Let's begin with a lysine. It sits midway along a strand of our target, a helix-turn-helix transcriptional regulator from Bacteroidota, and offers a binder both a positive tip to pair with and a hydrocarbon stem to lean on.

Here is the target: MKPILAVLSDGVQSEDLFVAKEVRLPFFSNEFHFHEECQLVHIVKSSGKRIIGDLVDYFESGELIFLGSNIPHVWHNTQEQTNGDEPEPYAHSLSIYFNPSKLLLHLSAFGNVRKIESFLNKAQRGVELKGRSRDMVVKLMYQILQQEGLQKIITLLDILNIMSSSDTEYDLLASINYINYYQYNDSKRMDQVFKYIFDNFREDISLNTIADVANMNTFAFCRFFKARTQKSFTQFVNETRIGYACKLLGHKETSITDIAYECGFNNVSNFNRFFKVIKKVSPREYRNQILS

And here is our starting design, a 90-residue minibinder: SIFEEVKKDILMMKDFLEKNPDISGWIEITLTFPNGITVWLRMRRDKKDKDSFILIVTVKDPDGKKRELTLKNKFDEPVDFDKIEEFLNS

Predicted complex (target, then binder):
Amino acid sequence: MKPILAVLSDGVQSEDLFVAKEVRLPFFSNEFHFHEECQLVHIVKSSGKRIIGDLVDYFESGELIFLGSNIPHVWHNTQEQTNGDEPEPYAHSLSIYFNPSKLLLHLSAFGNVRKIESFLNKAQRGVELKGRSRDMVVKLMYQILQQEGLQKIITLLDILNIMSSSDTEYDLLASINYINYYQYNDSKRMDQVFKYIFDNFREDISLNTIADVANMNTFAFCRFFKARTQKSFTQFVNETRIGYACKLLGHKETSITDIAYECGFNNVSNFNRFFKVIKKVSPREYRNQILS
Amino acid sequence: SIFEEVKKDILMMKDFLEKNPDISGWIEITLTFPNGITVWLRMRRDKKDKDSFILIVTVKDPDGKKRELTLKNKFDEPVDFDKIEEFLNS
Repeated sequence: MKPILAVLSDGVQSEDLFVAKEVRLPFFSNEFHFHEECQLVHIVKSSGKRIIGDLVDYFESGELIFLGSNIPHVWHNTQEQTNGDEPEPYAHSLSIYFNPSKLLLHLSAFGNVRKIESFLNKAQRGVELKGRSRDMVVKLMYQILQQEGLQKIITLLDILNIMSSSDTEYDLLASINYINYYQYNDSKRMDQVFKYIFDNFREDISLNTIADVANMNTFAFCRFFKARTQKSFTQFVNETRIGYACKLLGHKETSITDIAYECGFNNVSNFNRFFKVIKKVSPREYRNQILS
Repeated sequence: SIFEEVKKDILMMKDFLEKNPDISGWIEITLTFPNGITVWLRMRRDKKDKDSFILIVTVKDPDGKKRELTLKNKFDEPVDFDKIEEFLNS
């Protein structure tokens, strides 16, 4: 699935340090996308699948994720409650967006920003906050929505201080060798490879073709790709395809067989096997969970 | 600008409702800015005219004063963003 550049830059002005948004929808419908602004996102109510960089997994209510600049991401909730008189389920989230370069410029006037810079470097893989650290930051995110003036900025700085602390509880999300090819500082070789995969994953991509994109022979490419992504090329492409399939399964009328071919699988048996390995349920079970 | 963020979110909300005709309730986005301005966007499909939606824009300024603009718009017609911009700047 090819991520879309989301033009948030029109909304984040040079004078504004950040913007906080609270979103309430029946379900998340954003496409797989990236943007220049860092994003701290708390999922208040929803569950489903997420794609963050090269990670494809599940999410649940309560999670708190910090995304560095230009990391492709998406959340797709799996379940809408459609019982007659019952309220529609919420896809409810809180987010704070800011431009890291502008933030660091302002903070450097106060001296040492080394811990914040280190945190922002980690955030290039996406950071999931855990435990007490998560609870503290979530509380502050709610406070910032109710505060006015300078207090909002003080609260933002408190959030950054907690996230950048040496005792902060967190997991990194994208693989250890994840390279975000939408960043200026990425290796040219790996940039070309990821761009080609994300542009073409719905089609067959032979090892010869992708190795040529990398300007390598096939044996060298396989070693290089595994070292950088911790995944085989085939595994990476199939995980990307399964992520796209989860989006298509939200449409009741589209047959599972058609989805398999639309995502680039050569046969339904392989699709079903990979889907179950990655999602831990069959495509039919997954569809029933997100449509029921 | 505040207007550019609001415009982007209004367009996303419109697209969401247009693509999901069976959604009948209110959808909401609340934007909070460092200067203390809060913008509360509410949108729903019109119950009497399924080709139209109702948009409510509520602004709370830094001193707590609230003002509100209500618009009705057809999905296939452009939104009058000049009017919304004037409202936001008023």

Every structure here is computed, and the effect of each swap is inferred from a prediction rather than measured.

That lysine is the target's K21. The binder lays its first strand alongside it, with binder E28, T30 and T32 forming backbone hydrogen bonds to target R24, E22 and A20. From the binder's first helix, E5 and D9 make salt bridges to K21, while F16 rests on the target loop at P26, F27 and S29. Each candidate is built on the baseline, our best design so far, and compared with it.

We start with I23R and L31Q, and predicted engagement with the target fades sharply. In the baseline, binder I23 sits in a loop against target P26, and L31 lies on the first strand against K21. The candidate has no reliable docked pose. Trading nonpolar contacts for polar side chains plausibly hurts, though we cannot divide the blame. We keep the starting design.

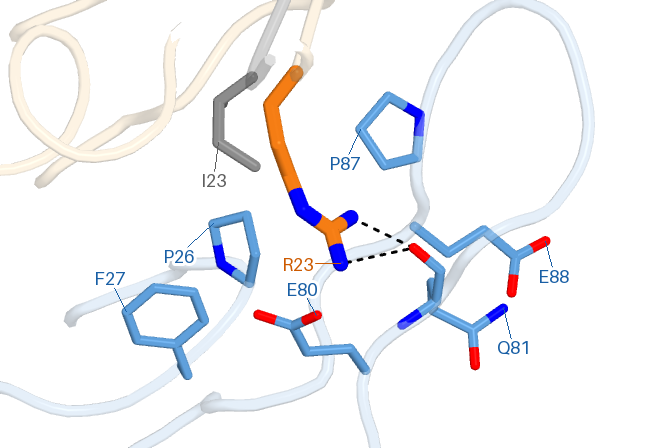
The I23R swap near target P26 and F27, with the old side chain gray, the new one orange and target residues blue. Each close-up shows one of several predicted models, with close polar atoms joined by dashes; the text goes by what most predictions agree on, which may be fewer bonds.

Looking at I23A with I29L, the computed verdict is strongly unfavorable. Again the binder cannot be placed with confidence. Alanine offers less surface to target P26, and leucine moves the branch point of I29, the strand residue touching target V23. Both swaps stay nonpolar, so shape may matter as well as oiliness. The baseline stands.

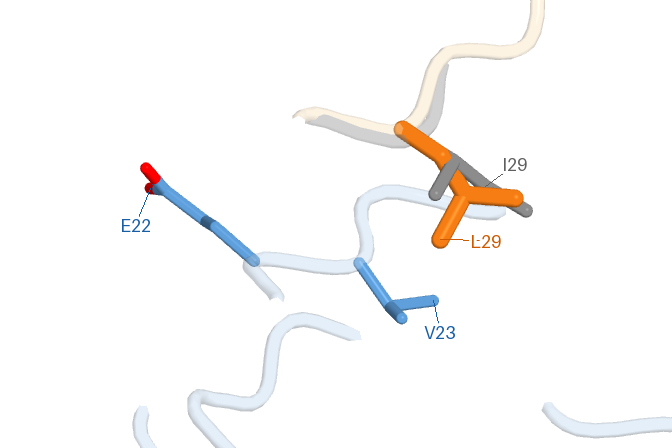
The I29L swap beside target E22 and V23.

Assuming the binder acquires M12F, the complex is expected to be more stable. The methionine, on the first helix, has no consistent contact with the target, whereas phenylalanine settles against target L25 and N30. Its broad, rigid ring seems to fill space that the flexible chain leaves open. This single swap joins the baseline.

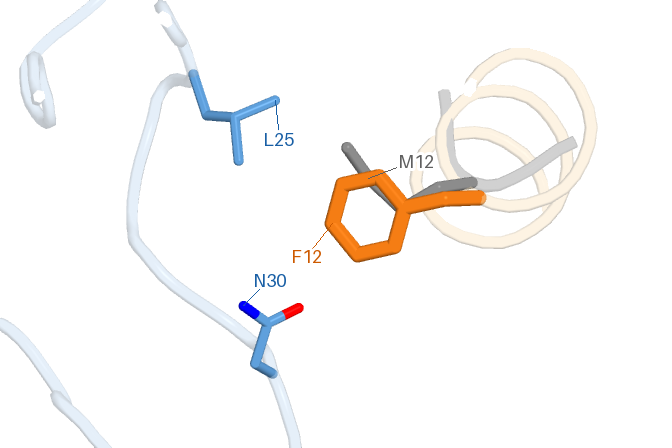
The M12F swap with target L25 and N30.

Next, I2V with D22E: a better binder, by prediction. On the helix, I2 makes no lasting target contact, and valine only grazes target D16. Loop position 22 stays out of steady contact with either acid. The contacts don't explain this gain, but both swaps carry forward.

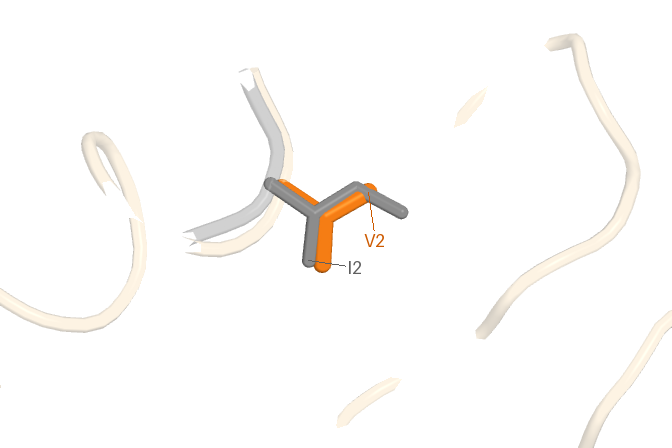
The I2V swap, with no target residue near enough to draw.

With S24P and T32S, modelled engagement weakens. In the binder's loop, proline rests on target P87, which serine only brushed. On the strand, S32 keeps threonine's backbone bond to target A20 and its contact with L145, and adds a hydrogen bond to K152. Binder F16 also reaches target L25, and binder I23 reaches F27. Extra contacts, then, need not mean a better design, and we keep neither swap.

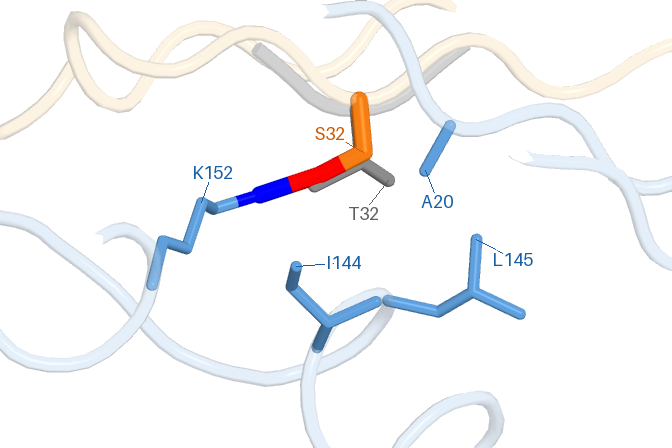
The T32S swap among target A20, I144, L145 and K152, with the old binder laid onto the new pose.

For S1E with T32L, the predicted binding verdict is heavily unfavorable. The binder's terminal serine skims target S14, E15 and D16; glutamate lies against S14, bringing negative charge toward an acidic loop. L32 retains the backbone bond and the L145 contact while pressing on target A20. Binder F33 gains a backbone hydrogen bond to target K152, but binder E28 stops resting on R24. Repulsion or a poorly fitting leucine could be responsible, and both swaps are dropped.

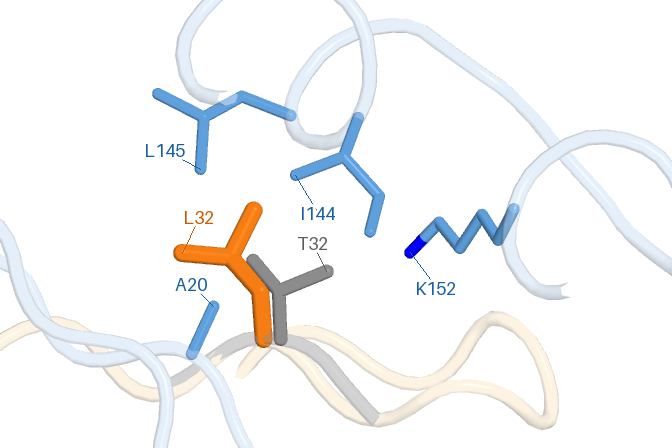
The T32L swap with target A20, I144, L145 and K152.

Give the binder E28R and T30V, and we expect a far less stable complex. Both positions pair backbones with the target strand in the baseline, and the candidate has no trustworthy pose. Arginine would put a positive charge beside target R24, while valine would remove a hydroxyl opposite target E22. Either may matter, and the baseline stays.

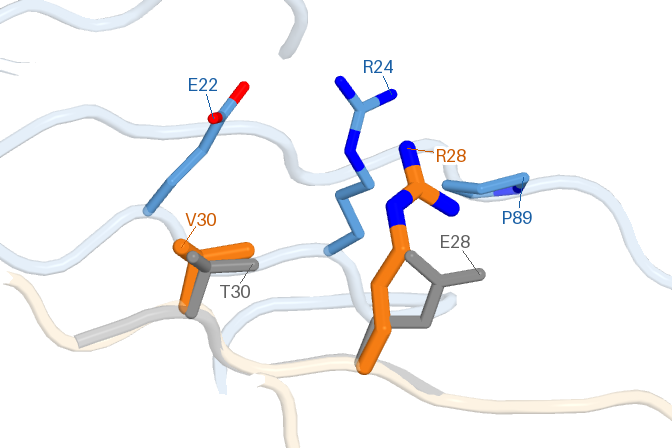
The E28R and T30V swaps near target E22 and R24, with the variant laid onto the earlier design's pose.

D9N with G36S: essentially no change in predicted binding. On the helix, the D9 salt bridge to target K21 becomes a neutral hydrogen bond, and binder E5 loses its bridge too, although binder I29 now touches that lysine. On the second strand, glycine hardly meets target K152, whereas serine leans on E148 and hydrogen bonds to the G149 backbone. Gains may be offsetting losses. We leave both swaps behind.

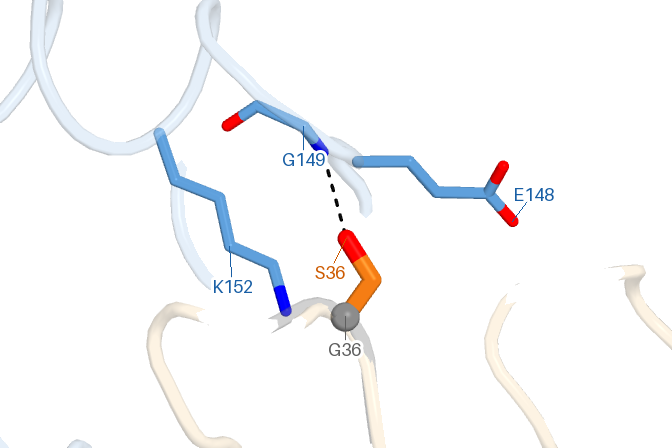
The G36S swap beside target E148, G149 and K152.

The N35S variant's engagement with the target likely fades in the prediction. This loop asparagine lightly touches target D16, and the shorter serine has no steady partner. Elsewhere, binder T32 loses target L145, and binder E5 comes near the like-charged target E37. Binder K19 gains a salt bridge to target E31, and binder I23 meets F27, apparently without compensating. A small loop change seems to shift the wider interface, so asparagine stays.

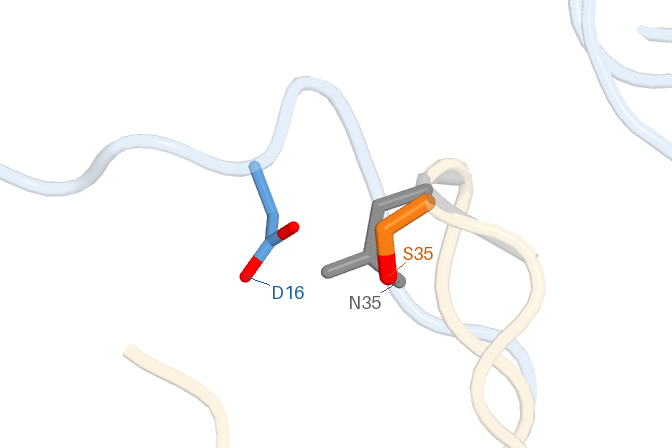
The N35S swap next to target D16.

Turning to S1F with L31K, the computed verdict is very unfavorable. No convincing pose emerges. Phenylalanine puts a bulky ring where serine skirts the target's polar S14 to D16 loop. Lysine replaces the leucine lying on target K21, inviting repulsion. Both candidates with a polar residue at 31 fare badly, though each includes another swap. The baseline is unchanged.

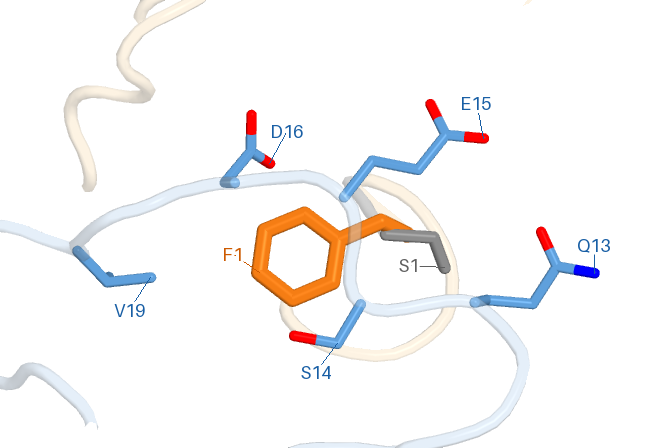
The S1F swap near target Q13, S14, E15, D16 and V19.

Suppose the binder takes T32S alone: the modelled complex is less stable. The backbone bond to target A20 and the L145 contact survive, and both S32 and binder F33 gain hydrogen bonds to target K152. The contacts don't account for the decline. Threonine's compact, branched shape favors strands, which could explain why neither serine nor leucine has matched it. We keep T32.

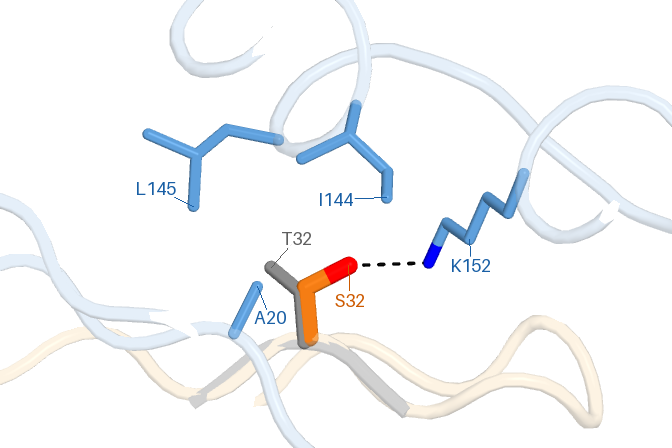
The T32S swap facing target A20, I144, L145 and K152.

E4K with P34A: a predicted improvement in binding. On the helix, E4 has no steady partner, but lysine lies against target Q13. Just past the first strand, alanine keeps proline's contacts with target D16 and F18 and adds backbone hydrogen bonds to both. Unlike proline, alanine has a backbone NH to donate, which may let the strand pairing extend. Binder F16, I29 and F33 also pick up target L25, K21 and D16, respectively. The pair shares the credit and enters the baseline.

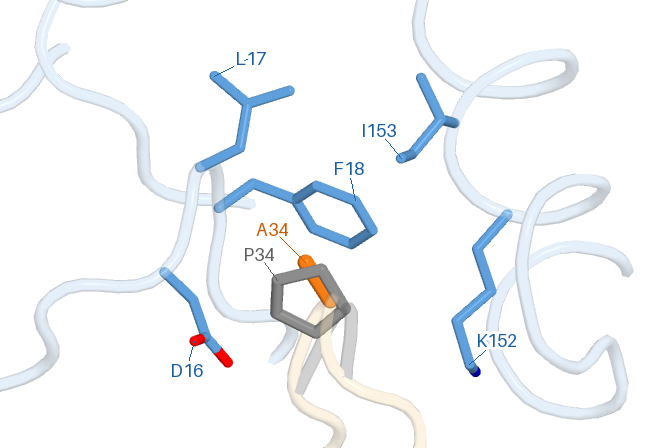
The P34A swap with target D16, L17 and F18.

With K4I and F12L, engagement is predicted to fall steeply. Isoleucine gives up lysine's contact with target Q13. Leucine loses the ring's hold on target L25 and only grazes N30, while binder I29 parts from K21. Both helix replacements seem short of the necessary reach, so we retain K4 and F12.

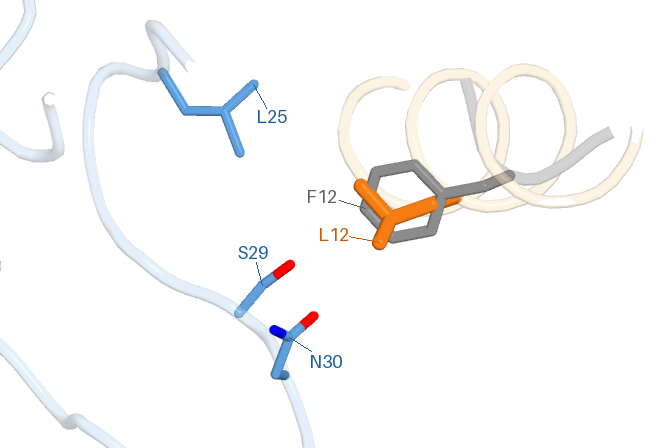
The F12L swap near target L25, S29 and N30.

Looking at S1P with I29L, the modelled verdict is decidedly unfavorable. In this baseline, binder S1 shares a backbone hydrogen bond with target Q13, and I29 rests on K21. The candidate cannot be docked confidently. Proline constrains the terminal backbone, and leucine suits strands less well than isoleucine. I29L now appears in two large losses, which is suspicious but does not isolate it. Neither swap is kept.

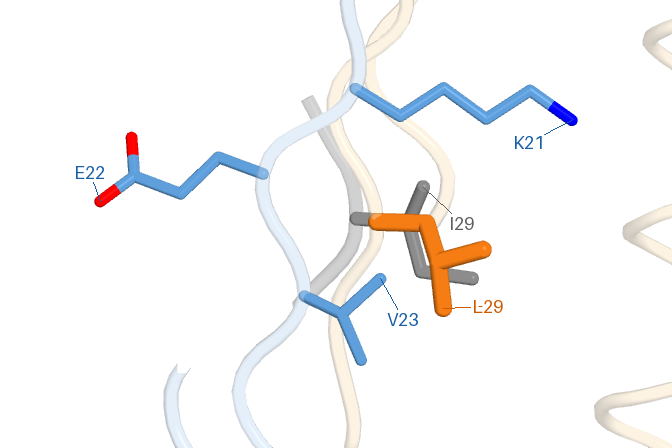
The I29L swap alongside target K21, E22 and V23.

Assuming K4L and E28R, the complex is expected to be much less stable. Leucine leaves target Q13 and merely brushes D10. R28 keeps the backbone bond with target R24 but forfeits glutamate's salt bridge. Binder E5 gains target S9, while binder I29 loses K21. An arginine facing an arginine is a plausible liability in both E28R candidates, although the second swap clouds each case. The baseline holds.

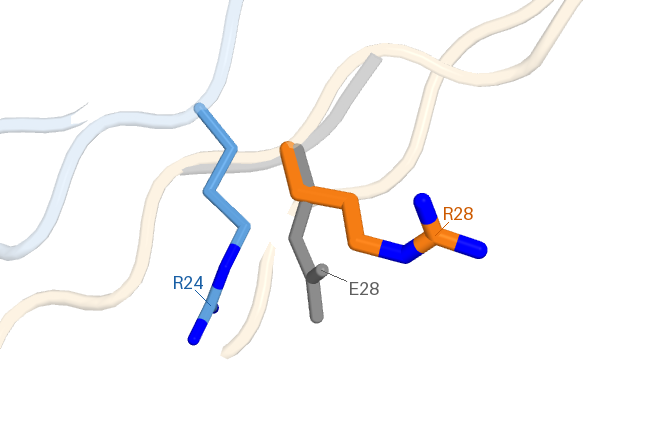
The E28R swap opposite target R24.

K4E with F12M: a much worse binder, as computed. Both swaps restore starting residues. Glutamate loses target Q13, methionine gives up L25 and scarcely reaches S29, and binder F16 also comes off L25. Binder K8 no longer sits close to the like-charged target K21, but that relief appears insufficient. This agrees with the gain from M12F alone, and we discard both reversions.

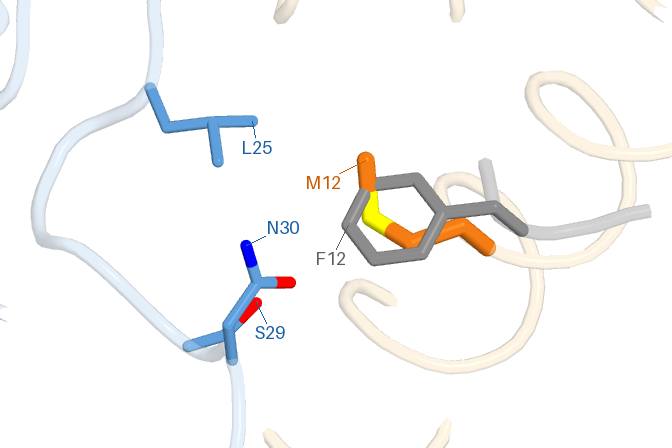
The F12M swap with target L25, S29 and N30.

For E5R with I29W, predicted engagement drops sharply. In the baseline, E5 touches target V12, hydrogen bonds to the Q13 backbone and forms a salt bridge with K21, against which binder I29 also lies. The candidate has no dependable pose. Charge reversal beside the lysine and a bulky tryptophan on the paired strand are both plausible causes. We keep neither.

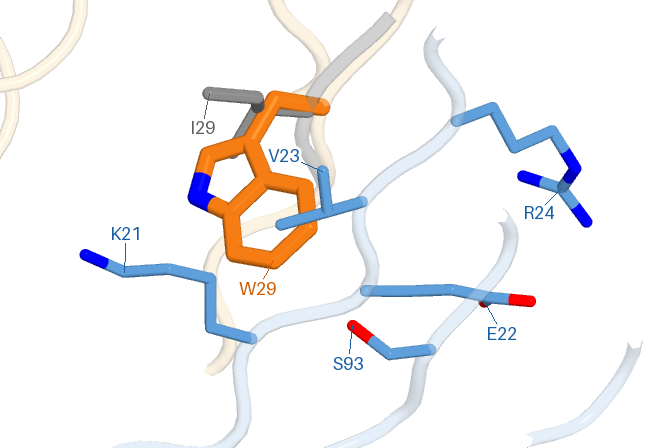
The I29W swap near target K21, E22, V23 and R24, with the variant laid onto the earlier design's pose.

Our best design therefore carries I2V, E4K, M12F, D22E and P34A. It has a confidently modelled interface and is predicted to bind far better than the start.

Here is its sequence: SVFKEVKKDILFMKDFLEKNPEISGWIEITLTFANGITVWLRMRRDKKDKDSFILIVTVKDPDGKKRELTLKNKFDEPVDFDKIEEFLNS

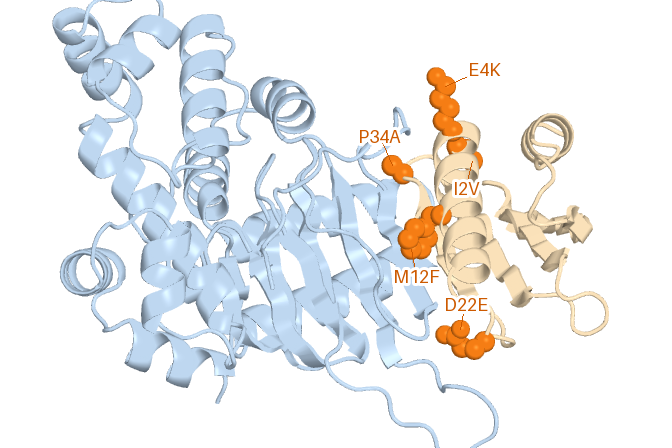
The final complex, with the target pale blue, the binder pale orange and side chains that differ from the start as orange spheres.

So what does this target want? The predictions favor a binder strand paired along target A20 to R24, with threonines at binder 30 and 32, and alanine at 34 extending the backbone bonds to F18. Around target K21, they favor nonpolar I29 and L31 with acidic E5 and D9, although D9 gives way at no net cost when G36S accompanies it. Target R24 suits an acid at binder 28. The target's L25 to F27 patch suits an aromatic ring at binder 12, supported by F16, I23 and I27. At the margins, the favored binder has S1 and K4 against target Q13, and N35 against D16.

The predictions argue against serine at 32 or 35, each tested alone. More tentatively, since these swaps come in pairs, they discourage positive charges facing target K21 or R24, polar replacements at 23 and 31, a reshaped side chain at 29, and replacing S1, K4 or F12. Above all, they favor preserving the paired strand and its nonpolar contacts over simply collecting hydrogen bonds.